# A nanobody against a RelE/ParE family toxin

A histidine sits partway along a helix of the target, a type II toxin-antitoxin system RelE/ParE family toxin from Mycobacteriales. The site studied here joined that helix to an acidic loop and the strand that follows it. The binder was a 125-residue nanobody, and residues are numbered sequentially along each chain, not by an antibody scheme. Every structure and every effect on binding described here was computed, not measured.

Target sequence: MPAELRKIVHRKLTYLEAATSLDALRVPPSNHLERLKGDLEGFYSIRVNSKYRIIFRWTDEGADNVDVVDYH

Starting nanobody: QVQLVESGGGSVQAGGSLRLSCAASGTTSRIKEVGWFRQAPGKEREGVAALITRVGITYYADSVKGRFTVSLDNAKNTVYLQMNSLKPEDTALYYCAASTIMRLKALREDAYDYWGQGTQVTVSA

Computed backbone of the complex, before any changes:
């Protein structure tokens, strides 16, 4: 993984770990929080860059089933 | 199925160093998080260090920051814990743990599904 992508992913994962509510992830707006549909029903995503997103489920204990995916 | 085997434990004098190894086998390409835990007699098991494998992000307990380093050798499917400046309070049974699911609870036991049997580290004054 490119070093610059790794830095962005690190920052976004830190945000995700610290978030106390799903709505907290709407800030900054560049997270572009979305609820996903279809095969990924039950997941949300936040943006890493134009190509990659972090997807996750949201539970009472916070994010779960986290992954970094190529998303277009 | 993931299997984990720790090695490298032993006895050392305070101030010394040890490197623990955790050899992983099975479906190791699916491992997303690895961690090191330790349990001293009469105490609860505590998280020591963790690593998110794909991005290389590391986490450390405050009690070991600056002294311990977790690393991964992908070619050997082996996780290492380099322990420097060892203290008697580091004496414990050390466990390697892994998960195929990223939960972002790096130093919590309930983040990990696979566990080794442990390797003993004893630090004498």
């Amino acid at each position: 993984m490119p070093a610059e992508l790794r830095k962005i992913v690190h920052r976004k994962l830190t945000y995700l770990e610290a978030a106390t509510s799903l709505d907290a992830l709407r800030v900054p707006p560049s997270n572009h929080l979305e609820r996903l549909k279809g095969d990924l029903e039950g997941f949300y995503s936040i943006r890493v860059n134009s190509k990659y997103r972090i997807i996750f489920r949201w539970t009472d204990e916070g994010a779960d089933n986290v992954d970094v995916v190529d998303y277009h | 199925q993931v299997q984990l085997v720790e090695s490298g434990g032993g006895s050392v004098q305070a101030g010394g160093s040890l490197r623990l190894s955790c050899a992983a086998s099975g479906t190791t390409s699916r491992i997303k998080e690895v961690g090191w835990f330790r349990q001293a007699p009469g105490k609860e098991r505590e998280g020591v260090a963790a690593l998110i494998t794909r991005v290389g992000i590391t986490y450390y307990a405050d009690s070991v920051k600056g002294r311990f380093t977790v690393s991964l050798d992908n070619a050997k499917n082996t996780v290492y814990l380099q322990m420097n400046s060892l203290k008697p309070e580091d004496t414990a049974l050390y466990y390697c743990a892994a998960s195929t699911i990223m939960r972002l609870k790096a130093l919590r036991e309930d983040a990990y599904d696979y566990w080794g049997q442990g390797t003993q580290v004893t630090v004498s004054a």

Each variant was compared with the parent sequence, the best design up to that point.

## 1. K105H

The nanobody's K105, in CDR3, lay against the target's E61 and hydrogen-bonded to the backbone of A63. With histidine there, predicted binding was weaker, and the complex could not be modelled reliably. The shorter, mostly neutral side chain probably served less well beside an acidic loop.

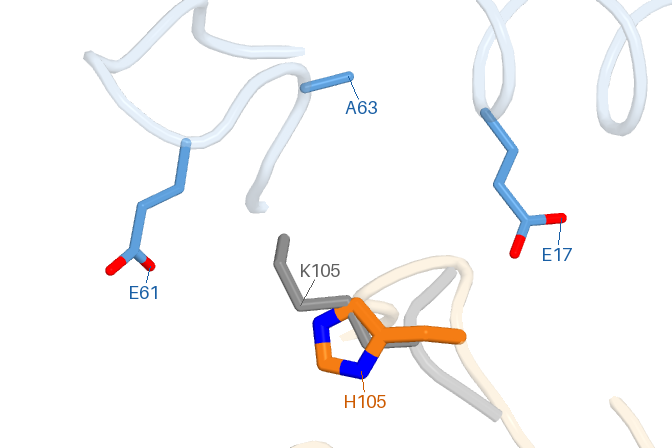
K105H near the target's E17, E61 and A63, with the old side chain gray, the new one orange and target residues blue. Dashes in these pictures mark polar contacts in a single prediction; the text goes by what most predictions agree on, which may be fewer bonds.

## 2. Y59W and M102Y

In CDR2, Y59 grazed the target's E17. In CDR3, M102 touched the target's L13 and V66 and paired backbones with V66. The double edit was predicted to impair binding severely and left the nanobody's placement uncertain. Either larger ring may have crowded the interface.

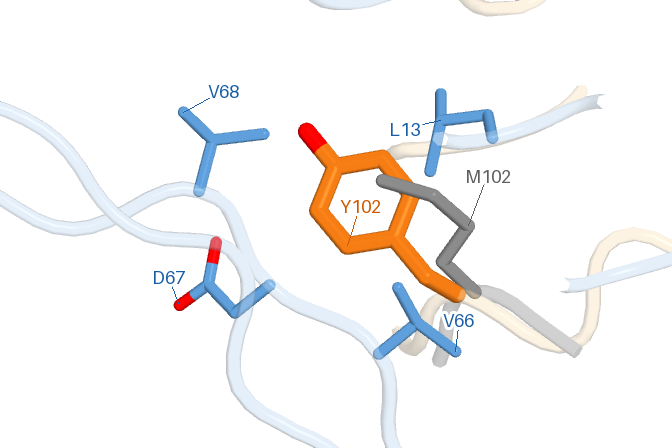
M102Y, with the variant laid onto the earlier design's pose, near the target's L13, V66, D67 and V68.

## 3. R54V and R103Y

R54 in CDR2 rested on the target's M1 and hydrogen-bonded to the V68 backbone, while R103 in CDR3 formed a salt bridge with the target's D64. This variant ranked lower, with no dependable binding geometry. Both edits removed positive charge facing an acidic surface, a plausible cost that could not be divided between them.

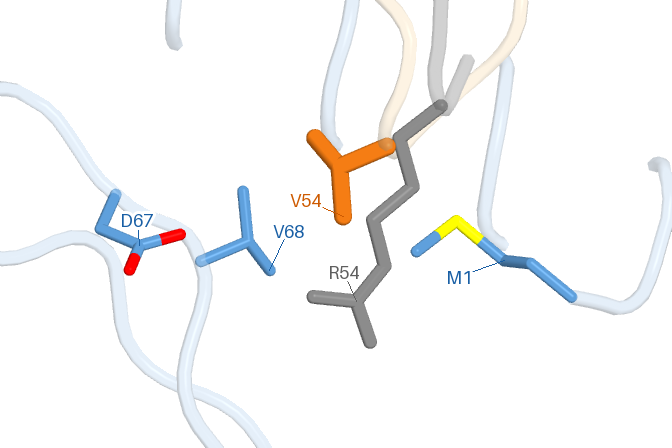
R54V beside the target's M1, D67 and V68.

## 4. K32H

K32 in CDR1 formed a salt bridge with D67 on the target's strand. The histidine variant was less likely to bind, by the model, and its orientation was unresolved. Histidine probably lacked the reach and charge to maintain that pairing.

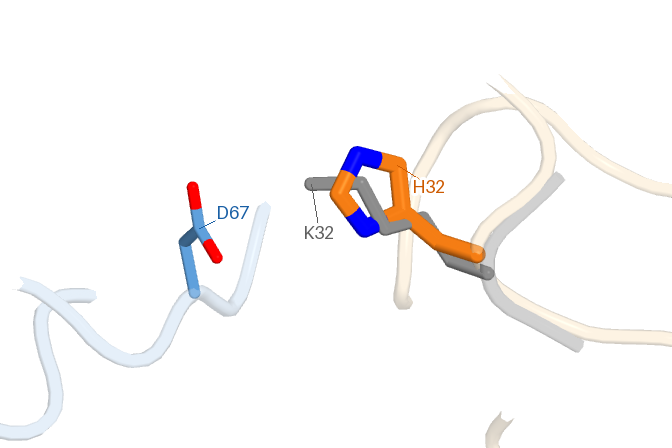
K32H beside the target's D67.

## 5. R54K

This edit kept a positive charge where R54 met the target's M1 and V68. Predicted binding was essentially unchanged, and the parent sequence was retained. Lysine preserved the hydrogen bond to the V68 backbone and exchanged the M1 contact for a salt bridge with D67. Elsewhere, the nanobody's I57 reached the target's R6 and V9, and K105 paired with E61, while M102 lost L13. Either long, basic side chain seemed adequate at position 54.

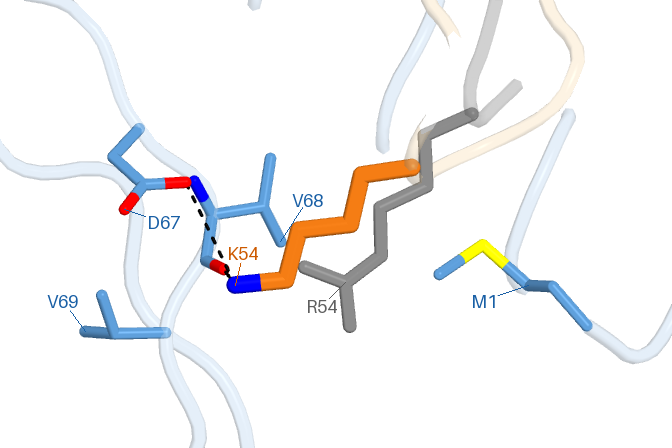
R54K among the target's M1, D67, V68 and V69.

## 6. R103Y and L104G

R103 paired with the target's D64, and its CDR3 neighbor L104 nestled against the target's L16, E17 and V66. Replacing both made predicted binding much weaker, and no trustworthy complex emerged. Tyrosine removed the charge, while glycine removed a hydrophobic side chain and probably loosened the loop.

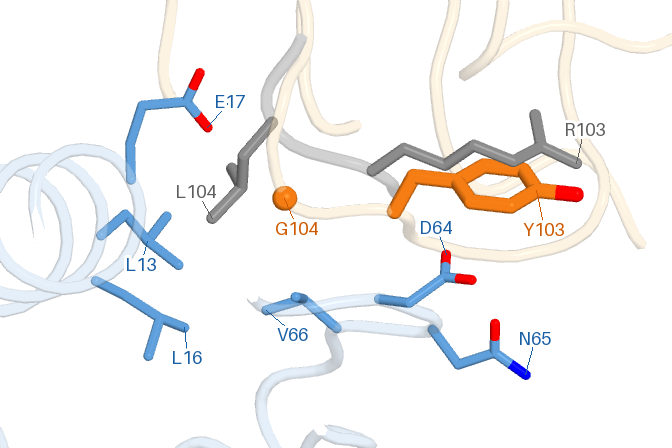
R103Y and L104G near the target's L13, L16, E17, D64 and V66.

## 7. R103N and L104H

The same nanobody residues, one facing the target's D64 and the other L16, E17 and V66, became asparagine and histidine. The variant ranked far lower and could not be placed with confidence. Asparagine cannot form a salt bridge, and a polar ring may have suited the largely hydrophobic patch poorly.

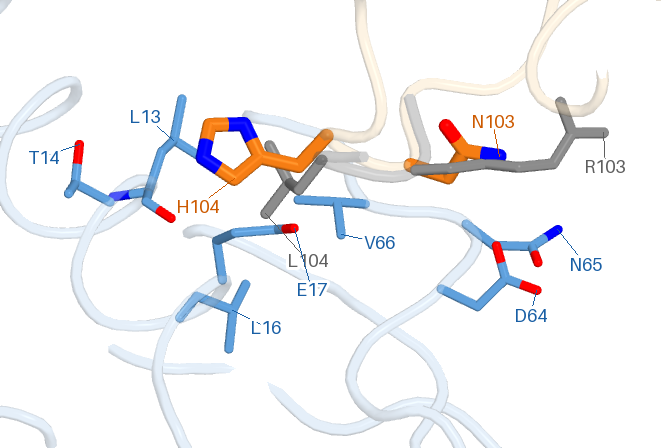
R103N and L104H near the target's L13, L16, E17, D64 and V66.

## 8. I101P and L104F

I101 in CDR3 leaned on the target's N65, and L104 lay between the helix and V66. With proline and phenylalanine in their places, the nanobody was much less likely to bind, by the model, and its position was uncertain. Proline may have distorted the backbone next to the pairing with V66, or phenylalanine may have been too bulky.

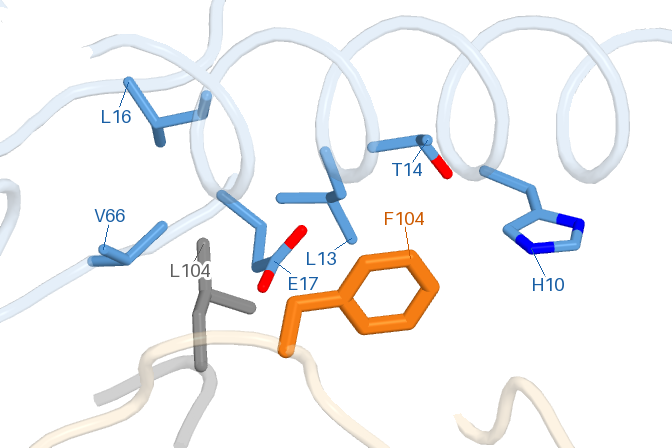
L104F near the target's L13, L16, E17 and V66.

## 9. K105P and D110T

K105 touched the target's E61 and A63, while D110, also in CDR3, held a negative charge close to that of E61. Together the edits were predicted to improve binding greatly, and the variant became the parent sequence.

P105 settled against the target's E17, and T110 touched and hydrogen-bonded to E61. The nanobody's L104 gained a backbone hydrogen bond with A63, and its R108 engaged E61. The K32 salt bridge to D67 was lost, as were the contacts of R54 with M1 and V55 with V9. Relief of charge repulsion and a stiffer CDR3 may both have contributed.

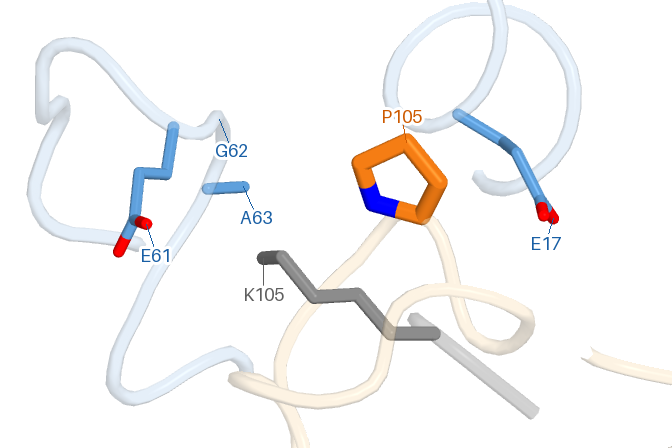
K105P near the target's E17, E61, G62 and A63.

## 10. I57T and R103I

In the new parent sequence, I57 of CDR2 lay on the target's V9 and H10, and R103 still paired with D64. These edits were predicted to impair binding sharply, and the modelled arrangement became unreliable. Threonine offered the helix less nonpolar surface and isoleucine offered D64 no charge, so either could have been responsible.

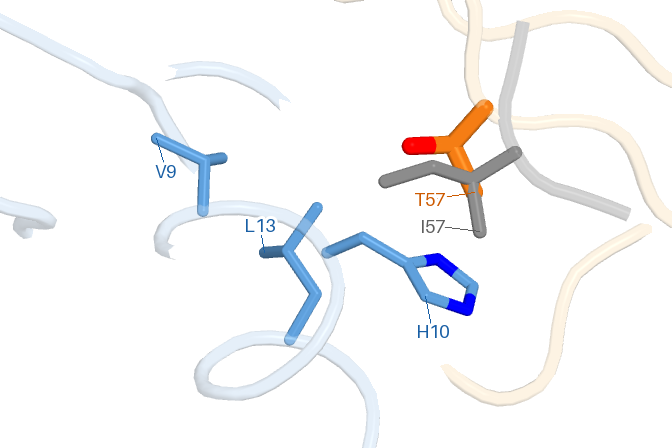
I57T beside the target's V9, H10 and L13.

## 11. P105K and A106S

P105 rested against the target's E17, which the adjacent A106 only brushed. Restoring lysine and adding serine made predicted binding far weaker. K105 skimmed E17 and E61, and S106 found no lasting partner. L104 gained contacts with E17 and V66 but lost its backbone bond to A63, and Y59 left E17. Because T110 was still present, the result suggested that proline mattered too, although serine may have shared the blame.

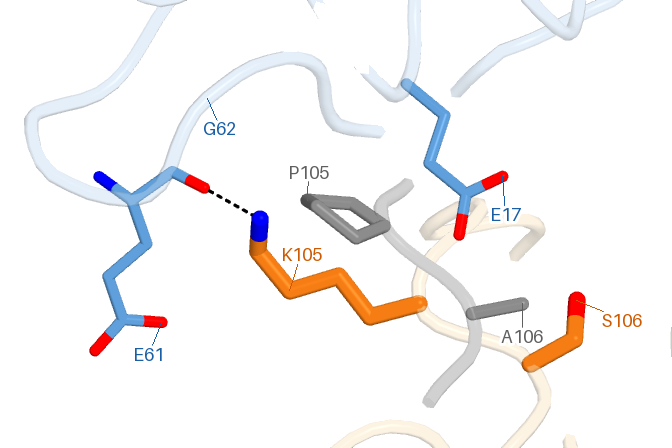
P105K and A106S near the target's E17, E61 and G62.

## 12. R108N

R108 in CDR3 lay along the target's E61, formed a salt bridge with it, and hydrogen-bonded to the backbones of E61 and A63. The asparagine variant ranked lower. Only a faint contact with E61 remained, probably because the side chain was short and uncharged.

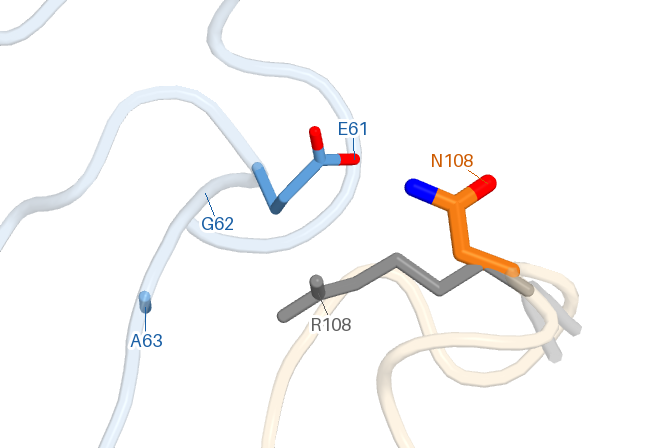
R108N beside the target's E61, G62 and A63.

## 13. R108Y

Tyrosine next replaced the arginine that held the target's E61 and A63. This edit was predicted to impair binding. Like asparagine, tyrosine only grazed E61, suggesting that bulk could not substitute for arginine's charge and hydrogen-bond donors.

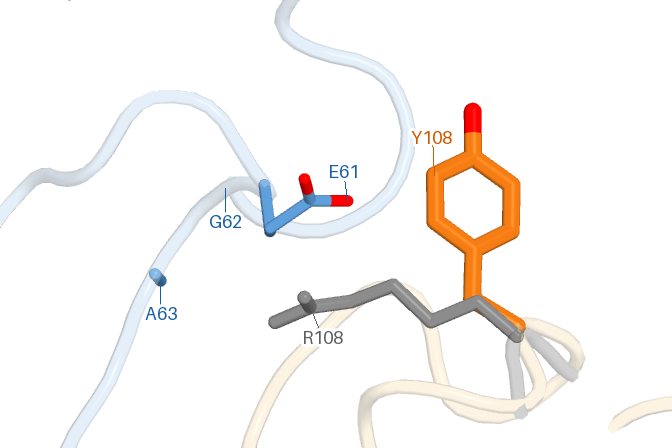
R108Y beside the target's E61, G62 and A63.

## 14. P105G

The proline touching the target's E17 was exchanged for the most flexible residue. The variant was less likely to bind, by the model. G105 made no persistent contact, the L104–A63 and R54–V68 hydrogen bonds disappeared, and R108 lost its salt bridge with E61. New contacts from the nanobody's V55, I57 and M102 to the target's L13 did not compensate. This single edit supported the inference that proline held CDR3 in a useful shape.

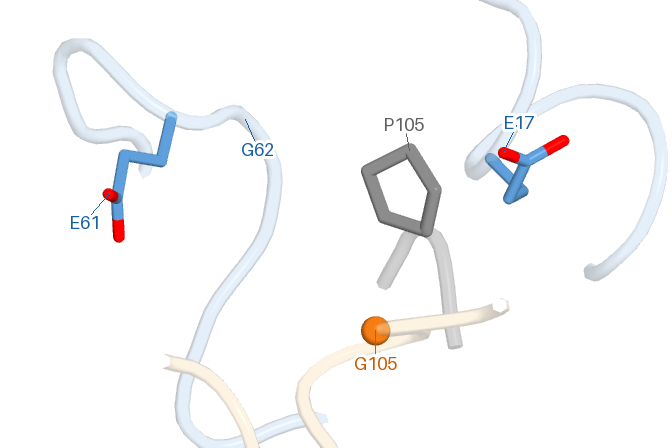
P105G near the target's E17, E61 and G62.

## 15. I57L

I57, lying on the target's V9 and H10, was replaced by its isomer. Predicted binding was stronger, and the edit was carried forward. L57 contacted H10 and L13, the nanobody's V55 met H10 and hydrogen-bonded to it through its own backbone, and L104 reached E17. Moving the side-chain branch outward apparently let CDR2 sit better on the helix while staying hydrophobic.

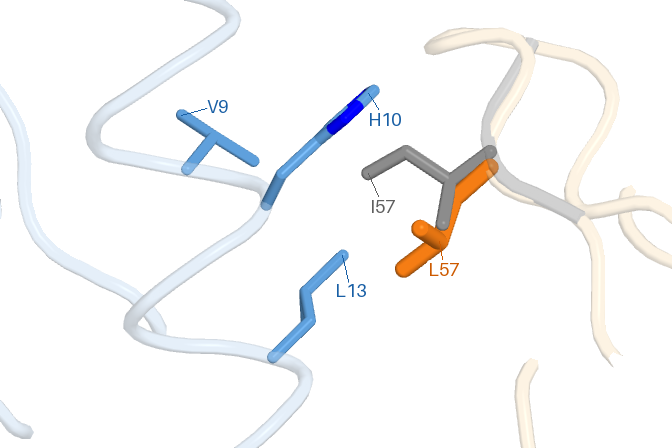
I57L beside the target's V9, H10 and L13.

## 16. G56S and L104Y

G56 in CDR2 made slight contact with the target's H10. L104 touched L16 and E17 and shared a backbone hydrogen bond with A63. The double variant ranked much lower. S56 still only brushed H10, while Y104 kept leucine's contacts and added L13 and V66, and P105 lost E17. These contacts did not explain so large a drop. The ring may have displaced CDR3, or CDR2 may have needed glycine's backbone freedom.

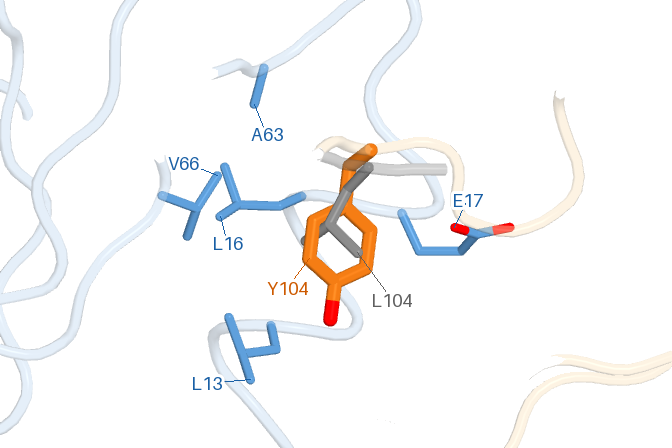
L104Y among the target's L13, L16, E17, A63 and V66.

## 17. Y59F and M102L

Y59 rested on the target's E17, while M102 touched V66 and made backbone hydrogen bonds with N65 and V66. The pair of edits was predicted to improve binding, and both entered the parent sequence. F59 and L102 kept their predecessors' contacts. The nanobody's A106 gained a hydrogen bond from its backbone to E17, as L104 lost touch with that residue. Dropping the hydroxyl or fitting a less flexible side chain against V66 may have helped, but neither edit was tried alone.

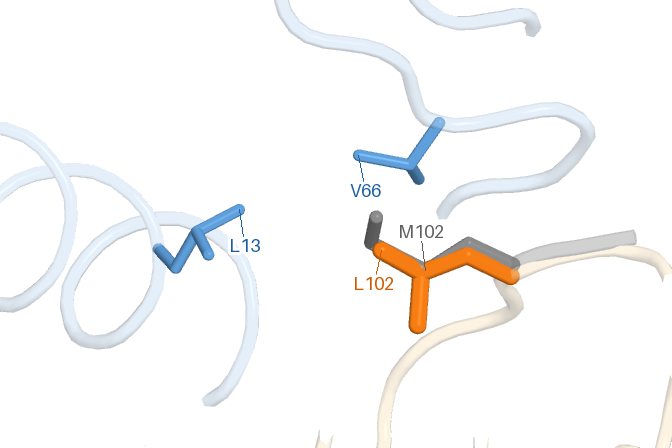
M102L beside the target's L13 and V66.

## 18. R103I

R103, which lay against the target's D64 and formed a salt bridge with it, was changed by itself. Predicted binding was much weaker, and the edit was dropped. I103 scarcely reached A63 and D64. The A106–E17 and T110–E61 hydrogen bonds also vanished, despite new contacts from L104 and R108. Arginine probably anchored the loop, consistent with the lower rank of every variant that lacked it.

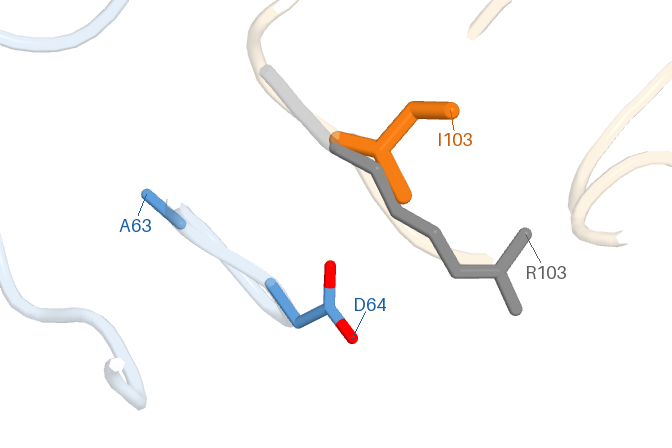
R103I beside the target's A63 and D64.

## What this target wants from a binder

The best design was variant 17, carrying I57L, Y59F, M102L, K105P and D110T. It ranked far higher than the starting nanobody, and its interface was predicted with confidence.

Final nanobody: QVQLVESGGGSVQAGGSLRLSCAASGTTSRIKEVGWFRQAPGKEREGVAALITRVGLTFYADSVKGRFTVSLDNAKNTVYLQMNSLKPEDTALYYCAASTILRLPALRETAYDYWGQGTQVTVSA

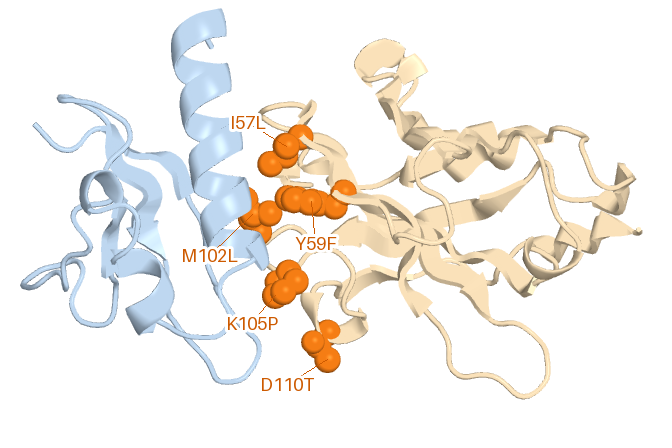
The whole final complex, with the target pale blue, the nanobody pale orange and side chains that differ from the start as orange spheres.

Along the target's acidic loop and strand, the predictions favored long, basic side chains: R103 for D64, R108 for E61, and R54 for D67 and the V68 backbone, where lysine did about as well earlier on. Proline at 105 appeared to shape CDR3, and it arrived with a neutral hydrogen-bonding threonine at 110, opposite E61. Backbone hydrogen bonds tied the nanobody's L102 to N65 and V66, and its L104 to A63.

On the target's helix, the predictions favored moderate hydrophobic side chains, with V55 and L57 at H10, L57 also at L13, and L104 at L16. F59 lay against E17. They argued against removing the charge at 103 or 108 and against loosening the loop at 105. With less certainty, because those edits came in pairs, they also disfavored an acid at 110, rings at 102 or 104, and glycine at 104.